Researcher: The target is an Hpt domain protein from Planctomycetota, possibly just one domain of it, and the binder is an antibody Fv.

Target: MTSTTTTNSSIIDYDELIDRMMGSAAMASRMLKRFVETARVDCDDLESTVRLGDKSTLSSLAHRHKGTARTMAMPRVAEVAAELERRAHSDSTSELLGLVDELRQLHGEVSRIEEIGLSNLPCNQGREE

Starting Fv: VH: EVQLVESGGGLVQPGGSLRLSCAASGFISKRPAMHWVRQAPGKGLEWVGLIKPQEGTAIYDPKFQDRATISADNSKNTAYLQMNSLRAEDTAVYYCARGPFVNHTYWGQGTLVTVSS VL: DIQMTQSPSSLSASVGDRVTITCRASRDAAWQLNWYQQKPGKAPKVLIYYAEFLAEGVPSRFSGSGSGTDYTLTISSLQPEDFATYYCLQGDDDPSTFGQGTKVEIK

Predicted starting complex, target first:
């Protein structure tokens, strides 16, 4: 299966995130911090579940991760989580671990954005408020 | 002042149609979705669907998808709900609400639709 | 589609009581759960966004918590103006679903 994901703009859609957070940059920043703080544990749980072969739990955890990524306006993260959910019952352990690795890499990008601060990103400095 | 005002309610015969309007004013951003939610007398809230006005994208509860159409006229900052093949159980107060995705921060006062012979 | 089961369906409490209302989703709601208050004859009003964030202007006696499938609205010290029906709403990119509501009556 070929991914249709191409190199796109920011991993976080800032306009959508602000809309979802009721226009509040402060709320967006707090939610981003919460997301980042849980990301490593979430990925560890996904990986462990893949290795245990527990397909039902894997699908449930991936569904949760997809939902949180959509709440945070992270379409690339949500897409990989959606693929993990969809393929949980059909794919090999190796293929599923590849998707988890993709999630870890995306979470690395998200962590860097959280460290910089949403409003401090070059693509956002001309249009907040 | 931010406002949402519904209109178009009234008495409708079974098998008929309704077309409701939700006029928005005072919003700085025009991106937030506009939602339709209904409430039958003495019953709970029921989400009907939404429209994202700039994209024109509508999403519906499957229960209504065959007979409901949600649209928007951006020049008037107005969303519309059209429902066909009305039955008595469609009697309800119809609210519009506005906010991003499932957020219903602002609500109109509602418009009553009564479906009765 | 996610089904929402809200409990209790009604309750009576005295001014000053701590009140707890729960919503259970049929599958993980992923924080996409809001709480609304509706007084008789009025449109609903948002109290809590994304399980835990208090909406502007809402008194601090209201709080929300939960994750996964289980979510809770708490009123720490019930006031006479809190007589109302409370609803949870779940949604993501799929269609949204309200809980059935909880009517809070004040003795």
């Amino acid at each position: 299966m070929t991914s249709t994901t191409t190199t796109n703009s920011s991993i976080i859609d800032y306009d959508e995130l602000i809309d979802r957070m009721m226009g509040s940059a402060a709320m967006a920043s707090r939610m981003l911090k919460r997301f980042v703080e849980t990301a490593r544990v979430d990925c560890d749980d996904l990986e462990s579940t893949v290795r245990l072969g527990d397909k039902s739990t894997l699908s449930s955890l991936a569904h949760r991760h997809k939902g949180t990524a959509r709440t945070m306006a992270m379409p690339r993260v949500a897409e990989v989580a959606a693929e993990l959910e969809r393929r949980a019952h059909s794919d090999s352990t190796s293929e599923l671990l590849g998707l988890v690795d993709e999630l870890r890499q995306l979470h690395g990008e998200v962590s860097r954005i959280e460290e910089i601060g949403l409003s401090n990103l070059p693509c956002n400095q001309g249009r907040e408020e | 002042e931010v406002q949402l005002v519904e209109s178009g309610g009234g008495l409708v015969q079974p098998g008929g149609s309704l077309r409701l309007s939700c006029a928005a004013s005072g919003f700085i951003s025009k991106r937030p979705a506009m939602h339709w939610v209904r409430q039958a007398p003495g019953k709970g809230l029921e989400w009907v669907g939404l429209i994202k006005p700039q994209e024109g994208t509508a999403i519906y509860d499957p229960k209504f998808q065959d007979r409901a159409t949600i649209s928007a006229d951006n020049s008037k900052n107005t969303a519309y709900l059209q429902m066909n093949s009305l039955r008595a159980e469609d009697t309800a107060v119809y609210y519009c609400a506005r906010g991003p995705f499932v957020n219903h921060t602002y609500w109109g006062q509602g418009t009553l639709v009564t479906v009765s012979s | 589609d996610i089904q929402m089961t809200q409990s209790p369906s009604s309750l009576s409490a005295s001014v000053g009581d701590r009140v707890t209302i729960t919503c259970r989703a049929s599958r993980d709601a992923a924080w996409q759960l809001n709480w609304y208050q509706q007084k008789p004859g009025k449109a609903p009003k948002v109290l809590i966004y994304y399980a835990e964030f208090l909406a502007e202007g809402v008194p601090s006696r209201f709080s929300g918590s939960g994750s996964g499938t289980d979510y809770t609205l708490t009123i720490s010290s019930l006031q006479p103006e809190d007589f109302a029906t409370y609803y949870c709403l779940q949604g993501d990119d799929d269609p949204s679903t309200f809980g059935q509501g909880t009517k809070v009556e004040i003795k």

Where is the site?

Modeller: It is mostly helical. The target's Met21, Met27, Met31 and loop residue Met22 offer a hydrophobic surface, with Asp19, Arg20, Arg34 and Arg64 adding charge. Numbering is sequential along each chain, with HC and LC marking the antibody's heavy and light chains; other residues are the target's. All structures and binding effects here are computed, with nothing measured.

Researcher: The first step changes LC aspartate 92 to serine, in CDR-L3, where it has no steady target contact. What happens?

Modeller: A large predicted loss, with no reliable placement of the binder. The contacts don't explain it, though the aspartate may support its loop's shape.

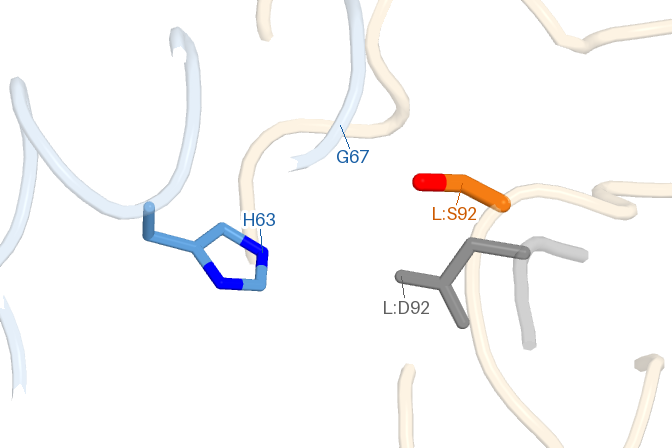
LC aspartate 92 to serine near the target's His63 and Gly67, overlaid on the earlier pose, with the old side chain gray, the new orange and target residues blue. Dashes in these pictures mark polar contacts in a single prediction; the text counts only contacts that most of the models share.

Researcher: What about LC alanine 30 to glycine with LC tryptophan 31 to phenylalanine? In CDR-L1, the alanine touches Arg64 and Gly67, and the tryptophan Met31, Arg34 and Thr68.

Modeller: Predicted affinity is lower, and the pose is uncertain. Both replacements remove packing surface, and glycine may loosen the loop, but their effects can't be separated.

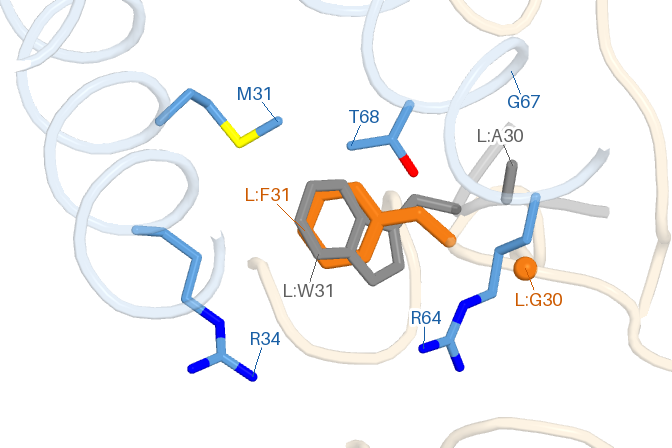
LC alanine 30 to glycine and tryptophan 31 to phenylalanine, with Met31, Arg34, Arg64, Gly67 and Thr68.

Researcher: Next are HC proline 100 to tyrosine and LC phenylalanine 53 to asparagine. The CDR-H3 proline meets Asp19, Arg20 and Met22; the CDR-L2 phenylalanine meets Met27 and Met31.

Modeller: The prediction is about level, so neither is kept. The tyrosine trades Met22 for Glu16, and the asparagine retains only Met27. HC Arg31 gains a salt bridge to Asp13 while LC Asp93 loses one to Arg20, so the changes may offset each other.

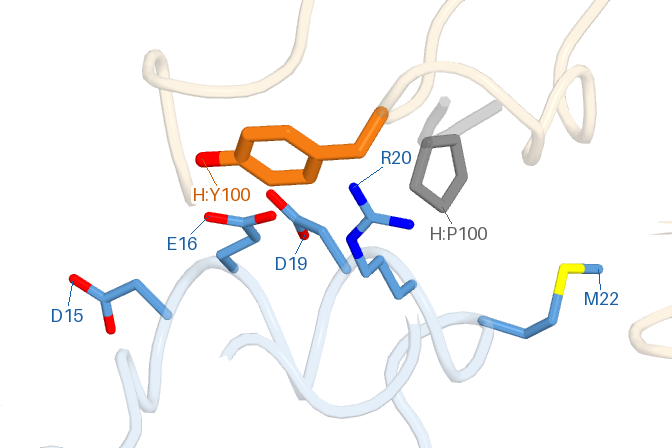
HC proline 100 to tyrosine, with Asp15, Glu16, Asp19, Arg20 and Met22.

Researcher: And HC asparagine 103 to aspartate, where CDR-H3 rests on Met22?

Modeller: It comes out far behind in the prediction, without a dependable pose. The shape hardly changes, so the likely cost is putting a charge against a hydrophobic side chain.

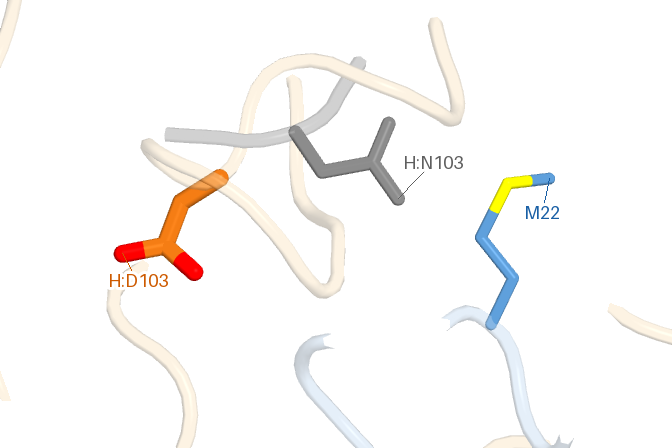
HC asparagine 103 to aspartate, with Met22.

Researcher: How does LC tryptophan 31 to tyrosine fare, at the contact with Met31, Arg34 and Thr68?

Modeller: Predicted affinity is much lower, and no convincing arrangement emerges. Tyrosine is still aromatic, but its single ring probably cannot cover the same surface.

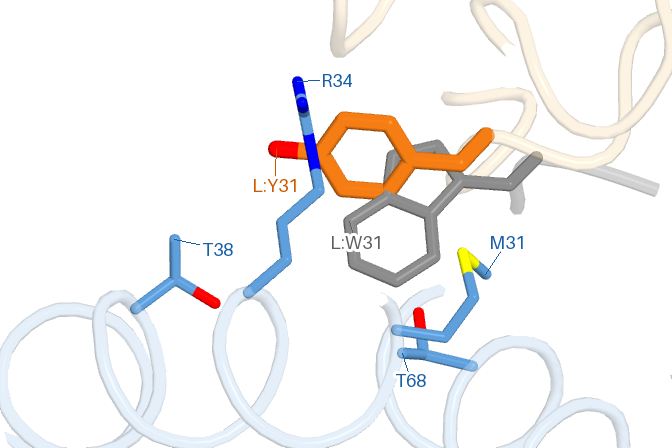
LC tryptophan 31 to tyrosine, with Met31, Arg34, Thr38 and Thr68.

Researcher: Consider LC tyrosine 50 to histidine, in CDR-L2. The tyrosine hydrogen-bonds to the Arg20 backbone and lies against Arg20, Met21 and Thr71.

Modeller: That brings a large predicted loss and leaves the pose unresolved. Histidine is shorter and more polar, so it may manage neither the hydrogen bond nor the packing.

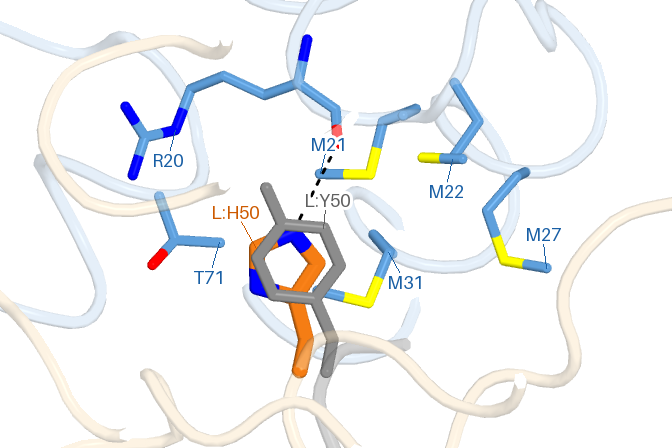
LC tyrosine 50 to histidine, with Arg20, Met21, Met22, Met27, Met31 and Thr71.

Researcher: And LC tyrosine 50 to leucine, against those same residues?

Modeller: It also falls far behind in the prediction, with no trustworthy pose. Leucine suits methionines chemically, but lacks the ring and hydroxyl, suggesting hydrophobicity alone is insufficient.

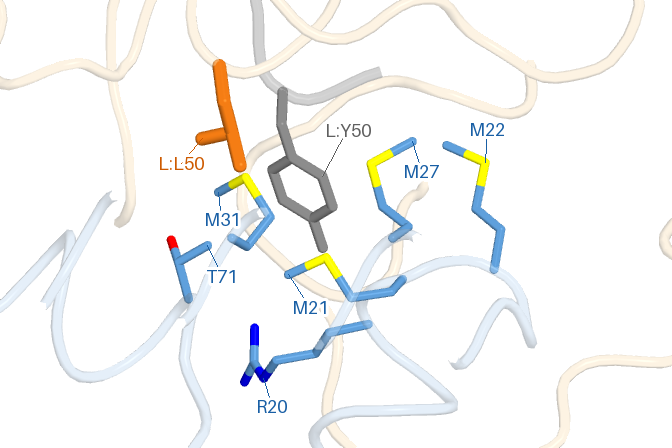
LC tyrosine 50 to leucine, with Arg20, Met21, Met22, Met27, Met31 and Thr71.

Researcher: What of HC methionine 34 to valine, a CDR-H1 position without lasting target contact?

Modeller: A predicted gain, making this the current lead. The valine doesn't engage the target either, but HC Arg31 gains a salt bridge to Glu16 and HC Phe101 reaches Asp19. LC Arg27, Asp28 and Ala30 give up interactions with Glu85, His63 and Gly67, respectively. Altered packing beneath the HC loops may shift how the Fv sits.

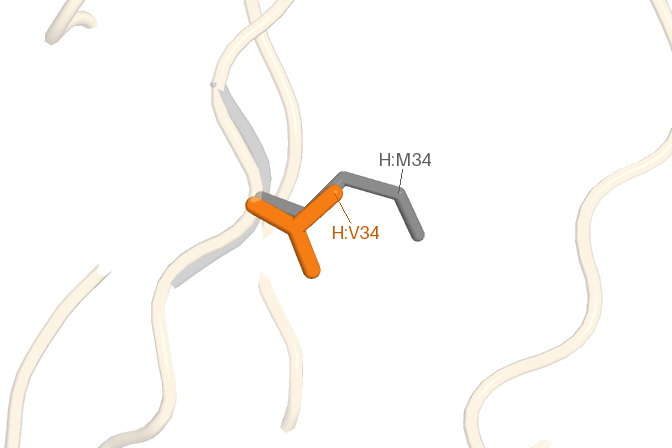
HC methionine 34 to valine, with the old binder overlaid on the new pose and no target residue close enough to draw.

Researcher: Now HC arginine 31 to serine with LC alanine 30 to isoleucine. The arginine pairs with Asp13 and Glu16, and the alanine just grazes Arg64.

Modeller: Predicted affinity is lower than the current lead's. The serine makes no steady contact, the isoleucine meets Arg34, and HC Pro100 and Asn103 leave Met22. Losing the salt bridges plausibly hurts, though the bulkier isoleucine could contribute.

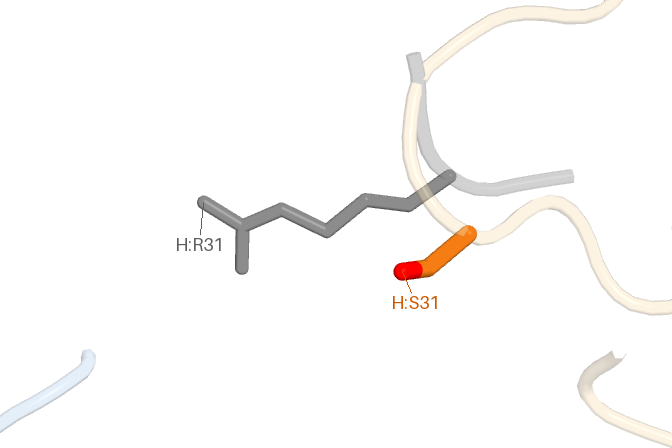
HC arginine 31 to serine, with the old binder overlaid on the new pose and no target residue close enough to draw.

Researcher: Take HC phenylalanine 101 to tyrosine with LC glutamine 32 to leucine. The CDR-H3 ring touches Glu16, Asp19 and Arg20; the CDR-L1 glutamine hydrogen-bonds to Thr71.

Modeller: The pair comes out ahead in the prediction and joins the current lead. The tyrosine keeps those neighbors, while the leucine sits against Thr71. LC Ala30 settles onto Arg64, and LC Asp94 hydrogen-bonds to His63. A hydroxyl may suit the charged patch, and leucine the threonine's methyl group, but neither can be credited alone.

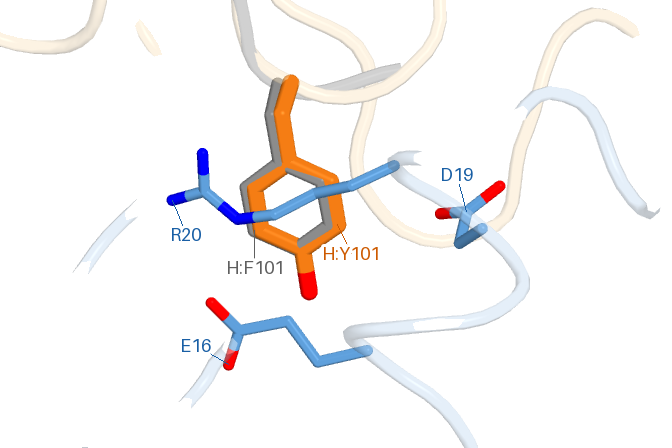
HC phenylalanine 101 to tyrosine, with Glu16, Asp19 and Arg20.

Researcher: What does LC alanine 29 to isoleucine do? That CDR-L1 residue has no regular contact with the target.

Modeller: Predicted affinity is essentially unchanged, and the alanine stays. The isoleucine finds no partner either. Elsewhere, HC Tyr101 trades Glu16 and Asp19 for Thr71, HC Lys30 meets Asp19, and LC Asp94 releases His63, apparently an even exchange.

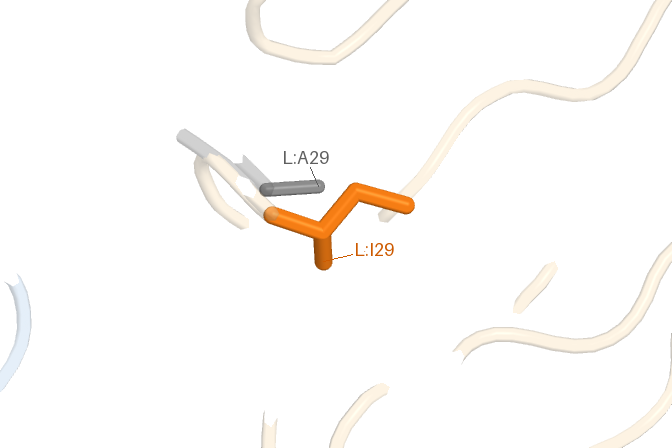
LC alanine 29 to isoleucine, with no target residue close enough to draw.

Researcher: How about HC tyrosine 101 to lysine with LC aspartate 94 to glutamine? The tyrosine touches Glu16, Asp19 and Arg20, and the CDR-L3 aspartate hydrogen-bonds to His63.

Modeller: Together they give a predicted loss. The lysine forms a salt bridge with Glu16 but brings its positive charge close to Arg20. The glutamine only brushes Arg70, and HC Asn103 loses a hydrogen bond to the Arg20 backbone. Repulsion may cancel the new bridge, though either replacement could be responsible.

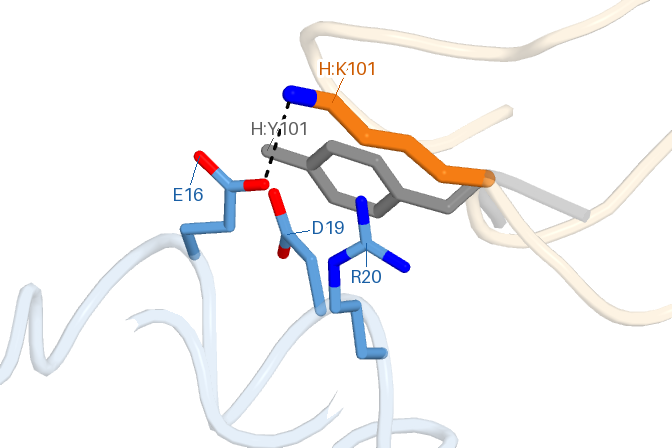
HC tyrosine 101 to lysine, with Glu16, Asp19 and Arg20.

Researcher: Then LC tyrosine 50 to aspartate? In the current lead, the tyrosine bonds to the Arg20 backbone and nestles among Met21, Met27, Met31 and Thr71.

Modeller: Predicted affinity drops sharply, and the binder cannot be placed with confidence. A short, charged side chain is probably a poor match for those methionines.

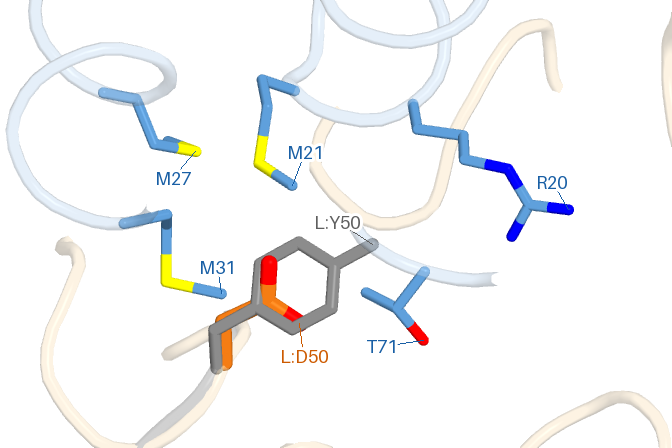
LC tyrosine 50 to aspartate, overlaid on the earlier pose, with Arg20, Met21, Met27, Met31 and Thr71.

Researcher: And LC tyrosine 50 to isoleucine, in that same setting?

Modeller: Another large predicted loss. The isoleucine still touches the methionines, but the Arg20 hydrogen bond and Thr71 contact disappear. HC Tyr101 also leaves Asp19, and LC Ala30 leaves Arg64. Reaching the methionines appears to be only part of the tyrosine's role.

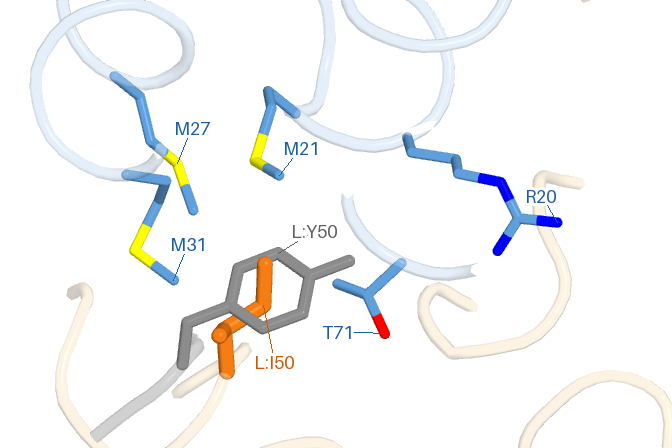
LC tyrosine 50 to isoleucine, with Arg20, Met21, Met27, Met31 and Thr71.

Researcher: What about LC tyrosine 50 to valine, with the same neighbors?

Modeller: It ends up far behind in the prediction, with no settled pose. Valine is smaller still and likely leaves the space underfilled, with no side-chain hydrogen bond to offer.

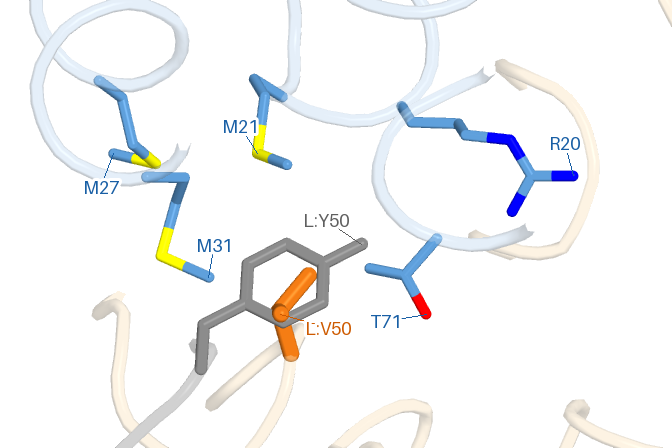
LC tyrosine 50 to valine, with Arg20, Met21, Met27, Met31 and Thr71.

Researcher: Next door in CDR-L2 is LC alanine 51 to glutamate. The alanine makes no consistent target contact.

Modeller: Predicted affinity is higher, and the replacement enters the current lead. The glutamate forms a salt bridge with Arg34, and LC Ala30 regains Gly67, though LC Asp94 lets go of His63. The gain probably comes from a longer, acidic side chain reaching a basic patch.

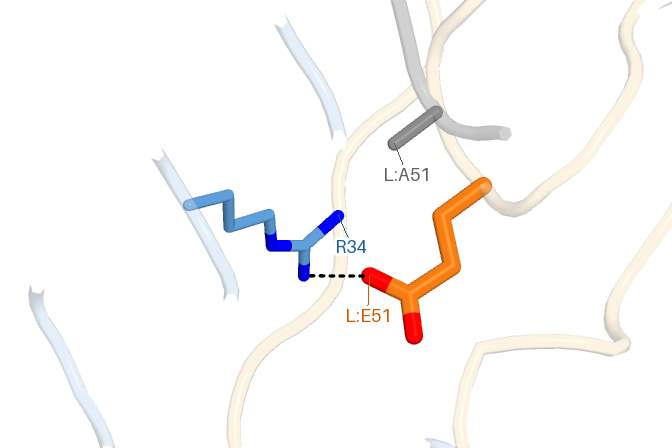
LC alanine 51 to glutamate, with Arg34.

Researcher: And HC threonine 57 to serine with LC tryptophan 31 to phenylalanine? The CDR-H2 threonine has no steady contact; the tryptophan now spans Met31, Arg34, Phe35, Thr68 and Met72.

Modeller: This step comes out behind in the prediction. The serine stays disengaged, and the phenylalanine retains only Thr68. LC Tyr50 loses Met31 and LC Glu52 its bridge to Arg30, while LC Asp92 gains one to Arg70. The smaller ring is the likelier cause, consistent with tyrosine there, though this pair doesn't isolate it.

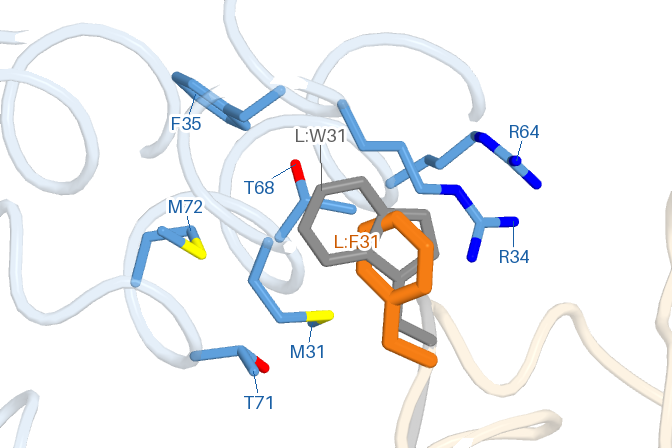
LC tryptophan 31 to phenylalanine, with Met31, Arg34, Phe35, Arg64, Thr68, Thr71 and Met72.

Researcher: Which design is best overall?

Modeller: The one combining HC methionine 34 to valine, HC phenylalanine 101 to tyrosine, LC glutamine 32 to leucine and LC alanine 51 to glutamate. Its predicted affinity is much higher than the starting design's, with moderate confidence in the modelled interface.

Final Fv: VH: EVQLVESGGGLVQPGGSLRLSCAASGFISKRPAVHWVRQAPGKGLEWVGLIKPQEGTAIYDPKFQDRATISADNSKNTAYLQMNSLRAEDTAVYYCARGPYVNHTYWGQGTLVTVSS VL: DIQMTQSPSSLSASVGDRVTITCRASRDAAWLLNWYQQKPGKAPKVLIYYEEFLAEGVPSRFSGSGSGTDYTLTISSLQPEDFATYYCLQGDDDPSTFGQGTKVEIK

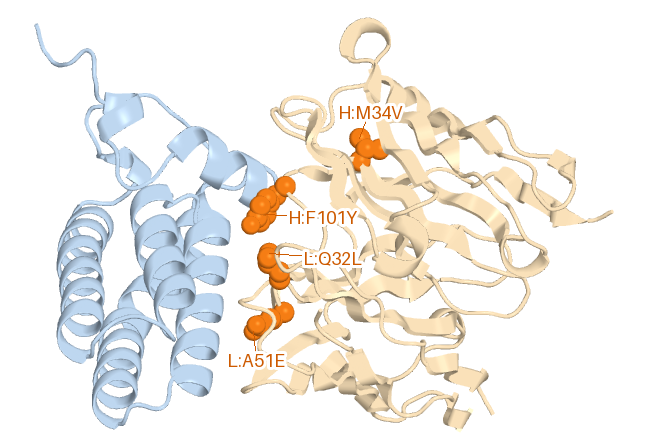
The final complex, with the target pale blue, the binder pale orange and side chains that differ from the start as orange spheres.

Researcher: What does this target want from a binder?

Modeller: The predictions favor large aromatics against its methionines: LC Trp31 spreading over Met31, Phe35 and Met72, and LC Tyr50 filling the space by Met21 and Met27 while hydrogen-bonding to the Arg20 backbone.

Around those, they favor complementary charges, with LC Glu51 and Glu52 facing Arg34, and LC Asp28 facing Arg64. HC Arg31 facing Glu16 and an uncharged ring at HC 101 beside Arg20 also look suitable, though the evidence comes from paired replacements. Indirect effects seem to count too, favoring valine at HC 34 and aspartate at LC 92.

They argue against shrinking either aromatic anchor, putting an acid at HC 103 beside Met22 and, more tentatively, bringing a positive charge close to Arg20.